The starting design is an 87-residue minibinder modeled against a plasmid stabilization protein from Verrucomicrobiaceae.

Target sequence: MTVHVLRSAHEDILKAARFYEKQEKGLGERVIAFLETEVMKLGETAGIHPVHRGFYRAVVQGAFPYYLIYYTVDSKGVHVRAILDHRRNPSKIRRRLRDV

Starting design: MSKKELAELGEELLEEIAAGSKVSEDDDGKAYVITPDGKEQPRADLMEALKNPEDRKILLNYYAKKYVGNPEDRKAFKEILEELLKQ

Predicted starting complex, target first:
């Protein structure tokens, strides 16, 4: 399945990259590569994840296991709408999902 | 890779990023597309991210690792990309 990363989700990846780069030089590109790989996997696994607040929600495992990927599926493929750190305030997650 | 070859690769990458969003008619708000074979198709909103110095630095490191296999060439590749983006 083709995977589309919406601008909102791309900004989430860049936000993660800035956060980790401030903690250690080089972590920014590593988290980008990691999240890109997890997003690419959705082309094979789309639709198997539980639905939360109207979106499929994948819980990420591995080197940066703190992210939830919210996505939808239609005739054009997978649409990744948000990539959010689940340790952050749940009300901020709800707000983001109203706007995507 | 020679310095010339790295410069050609960098120019090609930046041209693809600049042209990416113009090829999708339904693509309001999309940053990039991953095709079924796992290849990324760069998008024009990546050019906006490259205007931010902090994001640019991180993205150029990512692209250097992705497209340049020899670690010794990655530093030169990033320097070439930085110079191309100033123009």
């Amino acid at each position: 399945m083709t995977v589309h990363v919406l601008r909102s989700a791309h900004e989430d990846i860049l936000k993660a990259a800035r956060f980790y780069e401030k903690q250690e030089k080089g972590l920014g590109e590593r988290v980008i590569a990691f999240l890109e790989t997890e997003v690419m996997k959705l082309g094979e696994t789309a639709g198997i994840h539980p639905v939360h607040r109207g979106f499929y929600r994948a819980v990420v495992q591995g080197a940066f296991p703190y992210y939830l990927i919210y996505y939808t599926v239609d005739s054009k493929g997978v649409h990744v709408r948000a990539i959010l750190d689940h340790r952050r305030n749940p009300s901020k997650i709800r707000r983001r999902l109203r706007d995507v | 890779m020679s310095k010339k070859e790295l410069a050609e690769l960098g120019e090609e990458l930046l041209e693809e990023i600049a042209a990416g969003s113009k090829v999708s008619e339904d693509d309001d708000g999309k940053a990039y597309v991953i095709t079924p074979d796992g290849k990324e198709q760069p998008r024009a909103d990546l050019m906006e991210a490259l205007k931010n110095p902090e994001d640019r630095k991180i993205l150029l490191n990512y692209y250097a690792k992705k497209y340049v296999g020899n670690p010794e060439d990655r530093k030169a590749f990033k320097e070439i990309l930085e110079e191309l983006l100033k123009q």

Nothing here has been measured: the structures and all effects on binding are computed predictions.

The binder lays its first strand alongside a strand of the target. Binder A31 and Y32 make backbone hydrogen bonds to target V5, binder I34 to target V3, and binder G29, in the preceding loop, to target R7. The binder's third helix rests against the target's helices, where binder I58, L59 and Y62 cover a patch that includes target L14, A17, I32 and A33, and binder D55 forms a salt bridge with target R18. Each variant is built from the working design, the best sequence so far, and compared with it. Mutations always refer to the binder.

In comparison to the starting design, the binder carrying D26E and L59F shows a predicted loss of affinity. Binder D26, in a loop, originally pairs with target K76, while L59 in the third helix lies against target L14. The variant cannot be placed reliably on the target. A longer acid may miss the lysine, or an aromatic ring may crowd the helical patch, but the two effects cannot be separated.

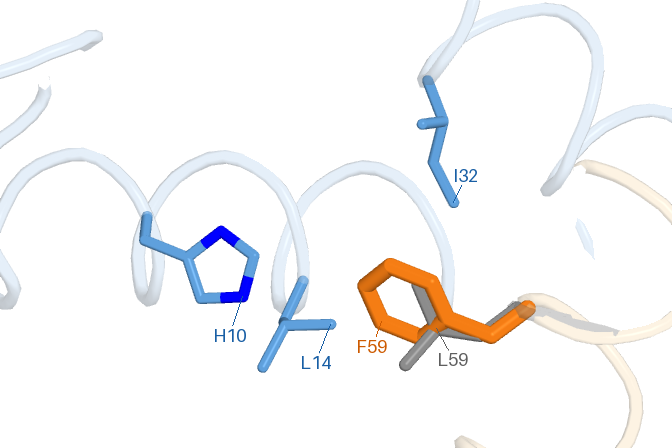
The L59F site with target H10, L14 and I32, showing the old side chain in gray, the new one in orange and the target's residues in blue. In every panel, a dashed line is a polar contact in that particular model; the text counts only contacts that most of the models share.

The sequence containing A49L is predicted to bind the target more loosely. A49, in the binder's second helix, only grazes target H10 and L14, and with leucine there the model finds no dependable binding arrangement. A small residue beside a hydrophobic surface can look like a gap to fill, but this space may be too shallow for leucine.

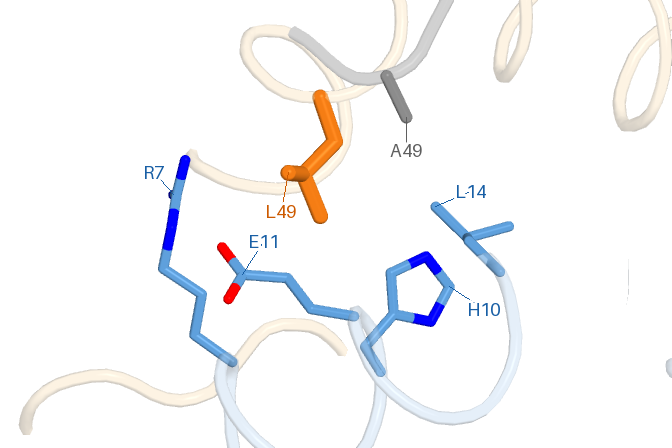
A49L beside target R7, H10, E11 and L14.

Together, A31S and V33I render the binder more potent at binding the target in the model. Both lie in the binder's first strand. S31 keeps alanine's backbone bond to target V5 and its contact with target H10, and adds a hydrogen bond to that histidine. I33, one carbon larger than valine, still meets target H4 and now reaches target T2. Binder L46 loses touch with target H10, a cost that the additions apparently outweigh. Either mutation or both may be responsible, and both enter the working design.

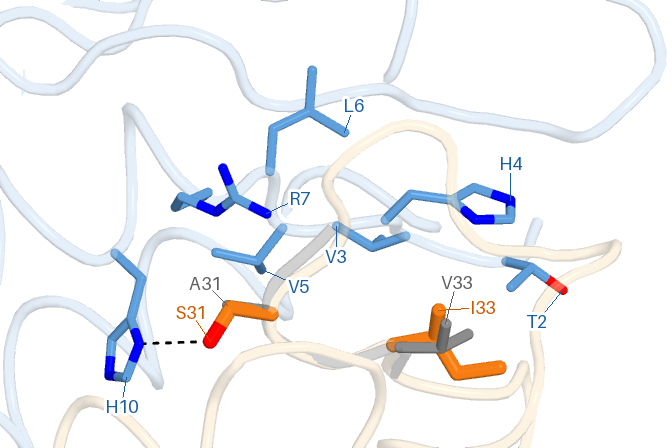
A31S and V33I along target residues T2 to R7, with target H10.

When D45E and Y62H are modeled, the complex is greatly destabilized. Binder D45, in the second helix, forms a salt bridge with target R7, and binder Y62, in the third, spreads over target E29, I32 and A33. The variant has no trustworthy placement from which to read new contacts. Histidine is smaller and more polar than tyrosine and may cover that patch poorly, although the altered acid could contribute too.

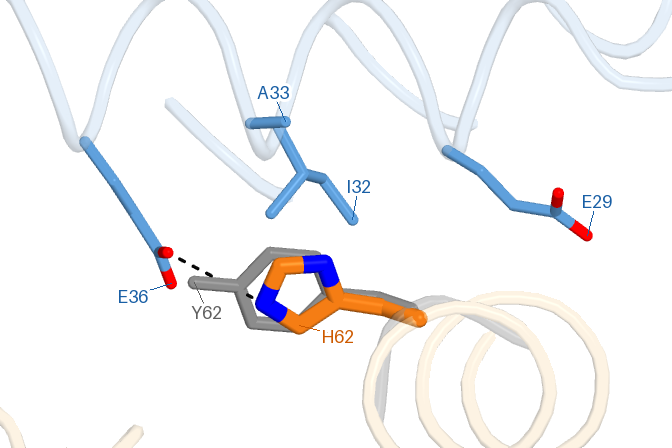
Y62H among target E29, I32, A33 and E36.

The expected effect of S31Q with D55M is that binding gets much weaker. In the working design, binder S31 hydrogen bonds to target H10, while binder D55 touches target L14 and pairs with target R18. How the variant would sit is uncertain. Glutamine may be too long for the space beside the paired strands, and methionine cannot form a salt bridge, so each is a plausible cause.

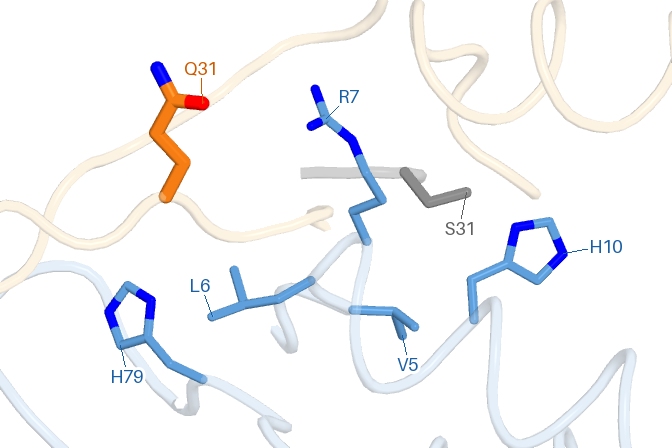
S31Q near target V5, L6, R7 and H10, with the variant laid onto the earlier design's pose.

Compared with the working design, the binder carrying D45E alone shows a computed loss of affinity. Aspartate lies against target R7 and pairs with its charge, whereas glutamate makes no lasting contact with the target. Binder I33 also slips away from target T2. Keeping the charge is evidently not enough to keep the salt bridge in this sequence. The loss is smaller than with Y62H included, which suggests that replacing the tyrosine has a cost of its own.

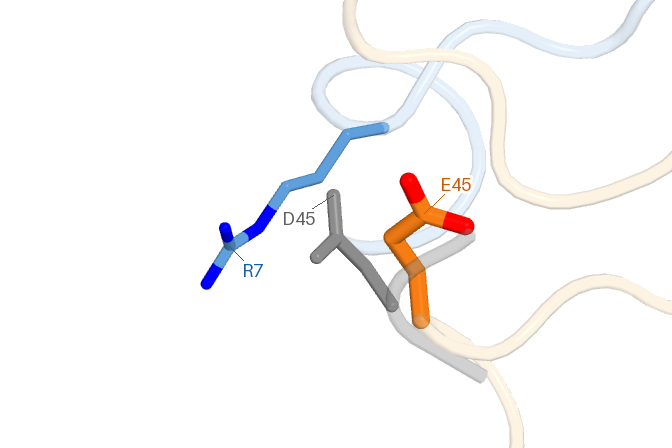
D45E and target R7.

The sequence containing G38L and D45N is predicted to bind far more loosely. G38, in the binder's second strand, just brushes target M40, and binder D45 supplies the charge opposite target R7. The model cannot settle on a complex for this variant. Asparagine removes that charge, while leucine adds bulk and restricts the backbone where glycine may be needed; their shares of the loss are unknown.

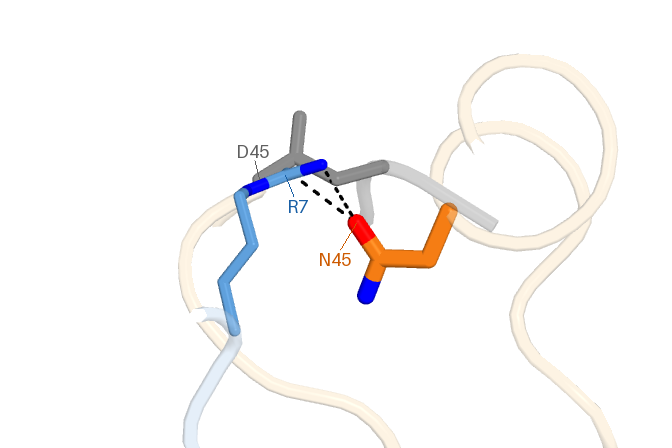
D45N and target R7.

K30V and D45V together make the binder more potent, as modeled. In the loop before the first strand, V30 touches target H4 and L6 just as lysine does. V45 stays against target R7 without a salt bridge, and binder E48 pairs with the arginine instead. Binder D26 also pairs with target K76, while binder I58 loses target E29. Removing a positive charge near target R7 and K76 may help, and valine suits a leucine neighbor, but this comparison isolates neither mutation. Both are carried forward.

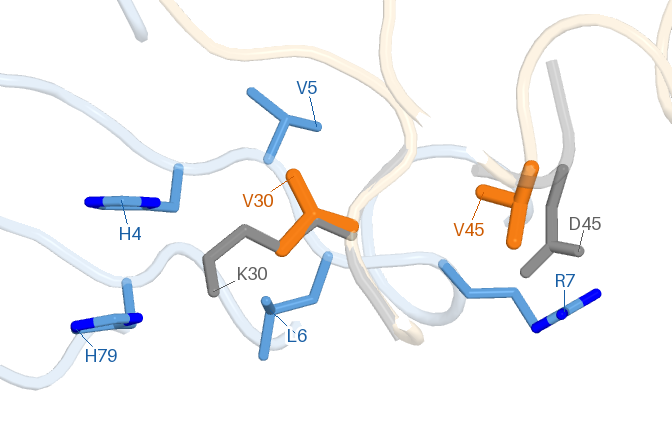
K30V and D45V with target H4, V5, L6, R7 and H79.

When V30A and P36A are modeled, the complex is strongly destabilized. These loop positions flank the binder's first strand: V30 rests on target H4 and L6, and P36 lightly touches target M1 and T2. Neither alanine keeps a consistent contact. The salt bridges to target K76 and R7 disappear, as does the contact of binder I33 with target T2, and a new bridge from binder K65 to target E29 does not compensate. Lost hydrophobic surface, lost proline rigidity or both could loosen the strand.

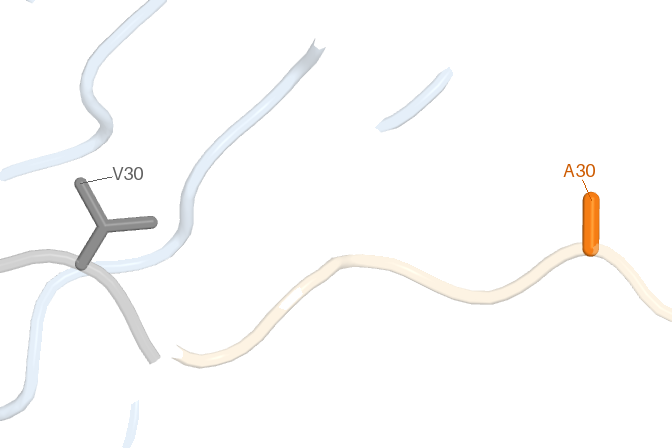
V30A, with the old binder laid onto the new pose and no target residue near enough to draw.

The predicted effect of Y32R with I33F is much weaker binding. Binder Y32 normally bonds to the backbone of target V5 and lies against target V5, H10 and E36, while binder I33 meets target T2 and H4. In the variant the binder shifts, so that R32 meets target H4 and F33 takes over target V5 and E36. The hydrogen bonds from binder G29 to target R7 and binder S31 to target H10 are lost. Despite some new contacts elsewhere, the strand appears to have slipped out of register.

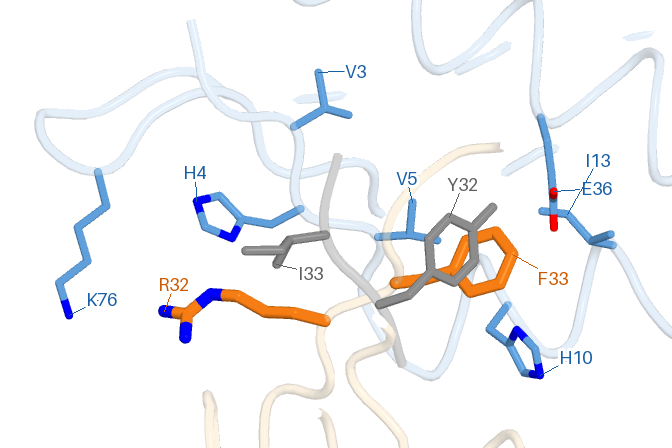
Y32R and I33F among target V3, H4, V5, H10 and E36.

Relative to the working design, the binder carrying D28S and G38A shows a large predicted loss of affinity. Binder D28, in a loop, has no persistent target contact, and binder G38 only skims target M40. The variant yields no reliable complex, and these contacts do not explain why. Both variants that replace G38 fare badly, consistent with a structural need for glycine, but each also carries another mutation.

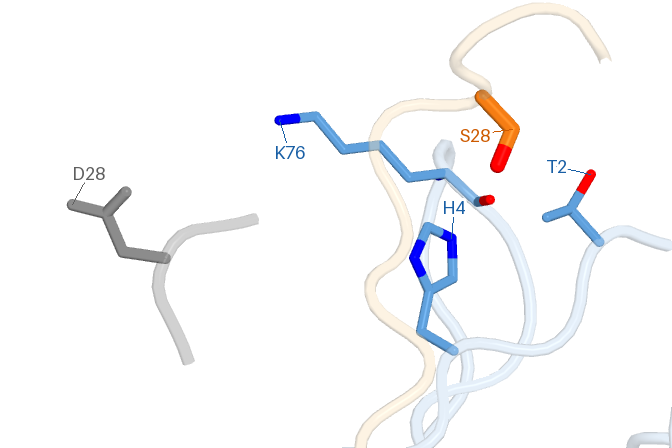
D28S near target T2, H4 and K76, with the variant laid onto the earlier design's pose.

The sequence containing G29N is predicted to bind about as tightly as the working design. At this loop position, asparagine makes the same backbone hydrogen bond to target R7 as glycine. Such a bond needs no particular side chain, provided the loop can keep its shape. The working design retains G29.

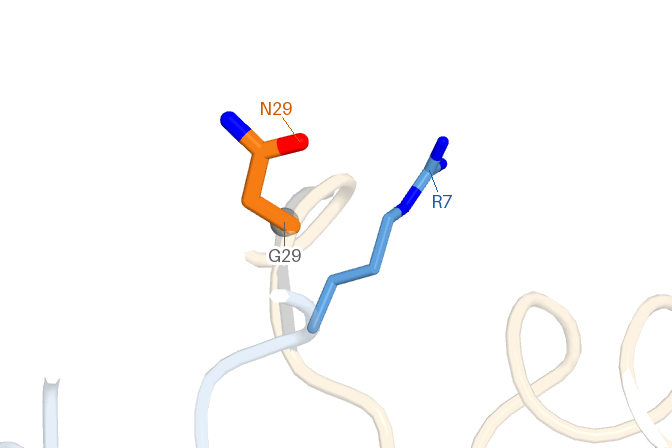
G29N beside target R7.

P36E renders the binder far less potent in the model. Binder P36 sits at the edge of target M1 and T2, but the glutamate replacing it forms a salt bridge with target R7, at the opposite end of the target strand. Binder D26, Y32 and I33 lose contacts with target K76, H10 and T2, respectively. This suggests a rearranged interface, in which a new salt bridge is poor compensation for the fit that proline may help to maintain.

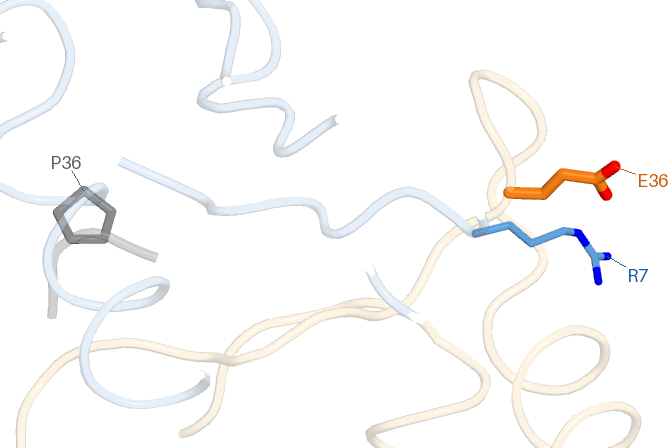
P36E and target R7, with the old binder laid onto the new pose.

When I33F is modeled alone, the complex is greatly destabilized. Isoleucine in the binder's first strand touches target T2 and H4, whereas phenylalanine keeps only H4. Valine also lacks the T2 contact in the starting design, so that loss may not be the whole explanation. The site probably prefers a compact, beta-branched side chain, well suited to a strand, over a broad ring.

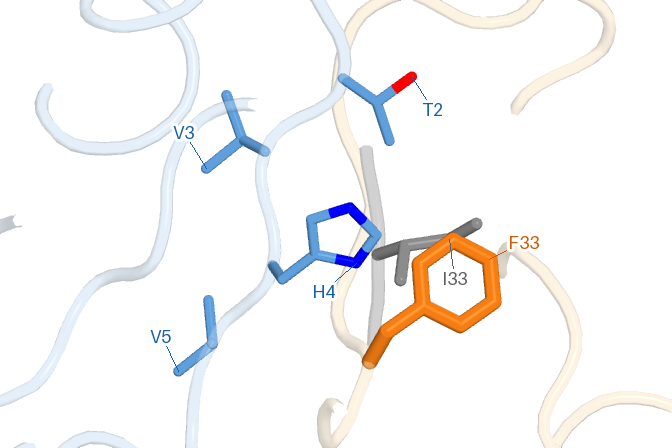
I33F against target T2, V3, H4 and V5.

The expected effect of V45E is that binding gets stronger. Glutamate keeps valine's contact with target R7 and adds a salt bridge to it, although binder D26 lets go of target K76 and binder V30 of target H4. The mutation joins the working design. The earlier D45E variant, whose glutamate fails to engage the arginine, differs from this sequence only in having lysine at binder position 30. The value of E45 thus seems to depend on that position, perhaps because lysine competes for the acid or alters how the loop sits.

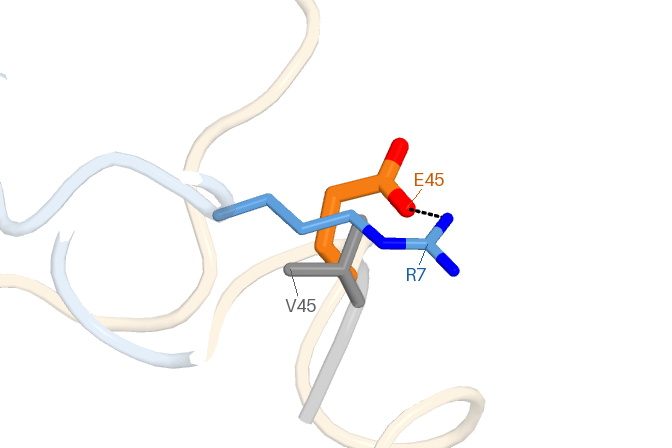
V45E and target R7.

In comparison to the working design, the binder carrying G29A and E45V shows a large computed loss of affinity. A29 preserves the backbone bond to target R7, and V45 touches that arginine but gives up the salt bridge. Binder I34 also loses target V39. The drop seems larger than simply undoing V45E would produce, which implicates alanine too. Glycine and asparagine both readily adopt backbone angles that alanine disfavors, and the loop may need such a turn.

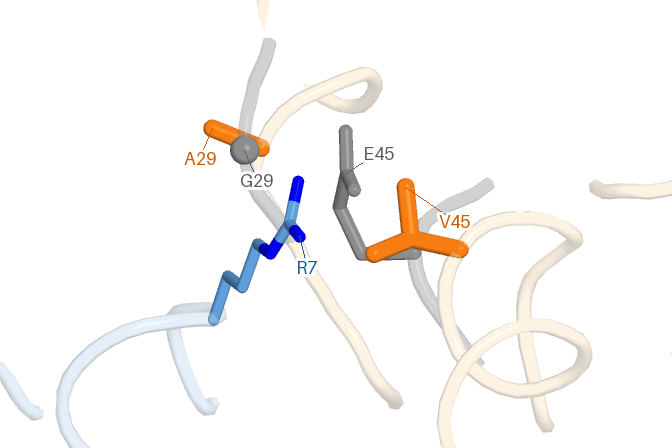
G29A and E45V around target R7.

The sequence containing N61S is predicted to bind with essentially unchanged tightness. In the binder's third helix, serine touches target E29 as asparagine does. Binder V30 regains target H4, while binder I34 and Y62 lose target V39 and E29, respectively. Either small polar residue appears acceptable here, and the working design keeps N61.

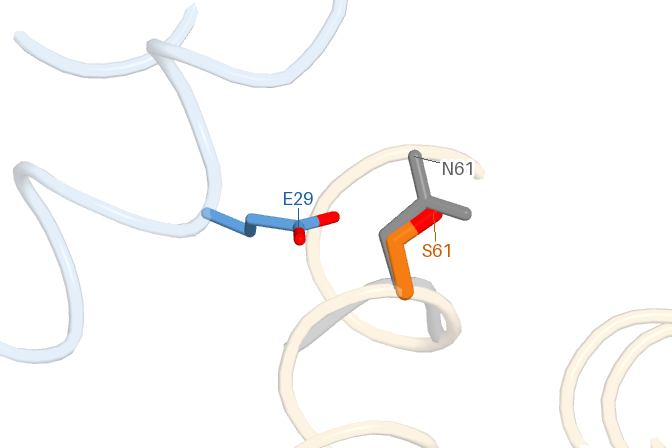
N61S beside target E29.

The best design overall carries K30V, A31S, V33I and D45E, the last reached by way of valine. It is predicted to bind far better than the starting design, and its interface is modeled with confidence.

Final design: MSKKELAELGEELLEEIAAGSKVSEDDDGVSYIITPDGKEQPRAELMEALKNPEDRKILLNYYAKKYVGNPEDRKAFKEILEELLKQ

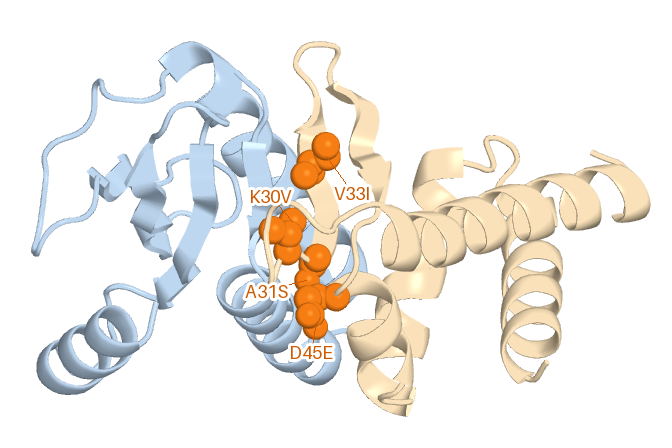
The whole final complex, with the target in pale blue, the binder in pale orange and the side chains that differ from the start as orange spheres.

For this target, the predictions favor a binder strand held in register by backbone hydrogen bonds to target V3, V5 and R7. Along it, they favor valine at binder position 30 against target L6, a small hydroxyl at 31 for target H10, tyrosine at 32 over target V5, H10 and E36, and branched aliphatic residues at 33 and 34 for target T2, H4, V39 and M40. The serine at 31 and isoleucine at 33 are supported as a pair. Acids at binder positions 45 and 55 meet target R7 and R18, with glutamate at 45 favored when valine occupies 30, and binder D27 meets target K76. Binder I58, L59 and Y62 supply hydrophobic cover for the target's helices.

The predictions disfavor phenylalanine at binder position 33, leucine at 49 and glutamate in place of P36. With less certainty, because the mutations come in pairs, they also argue against alanine at 29 or 30, a long side chain at 31, and replacing binder Y32, G38, D55, L59 or Y62.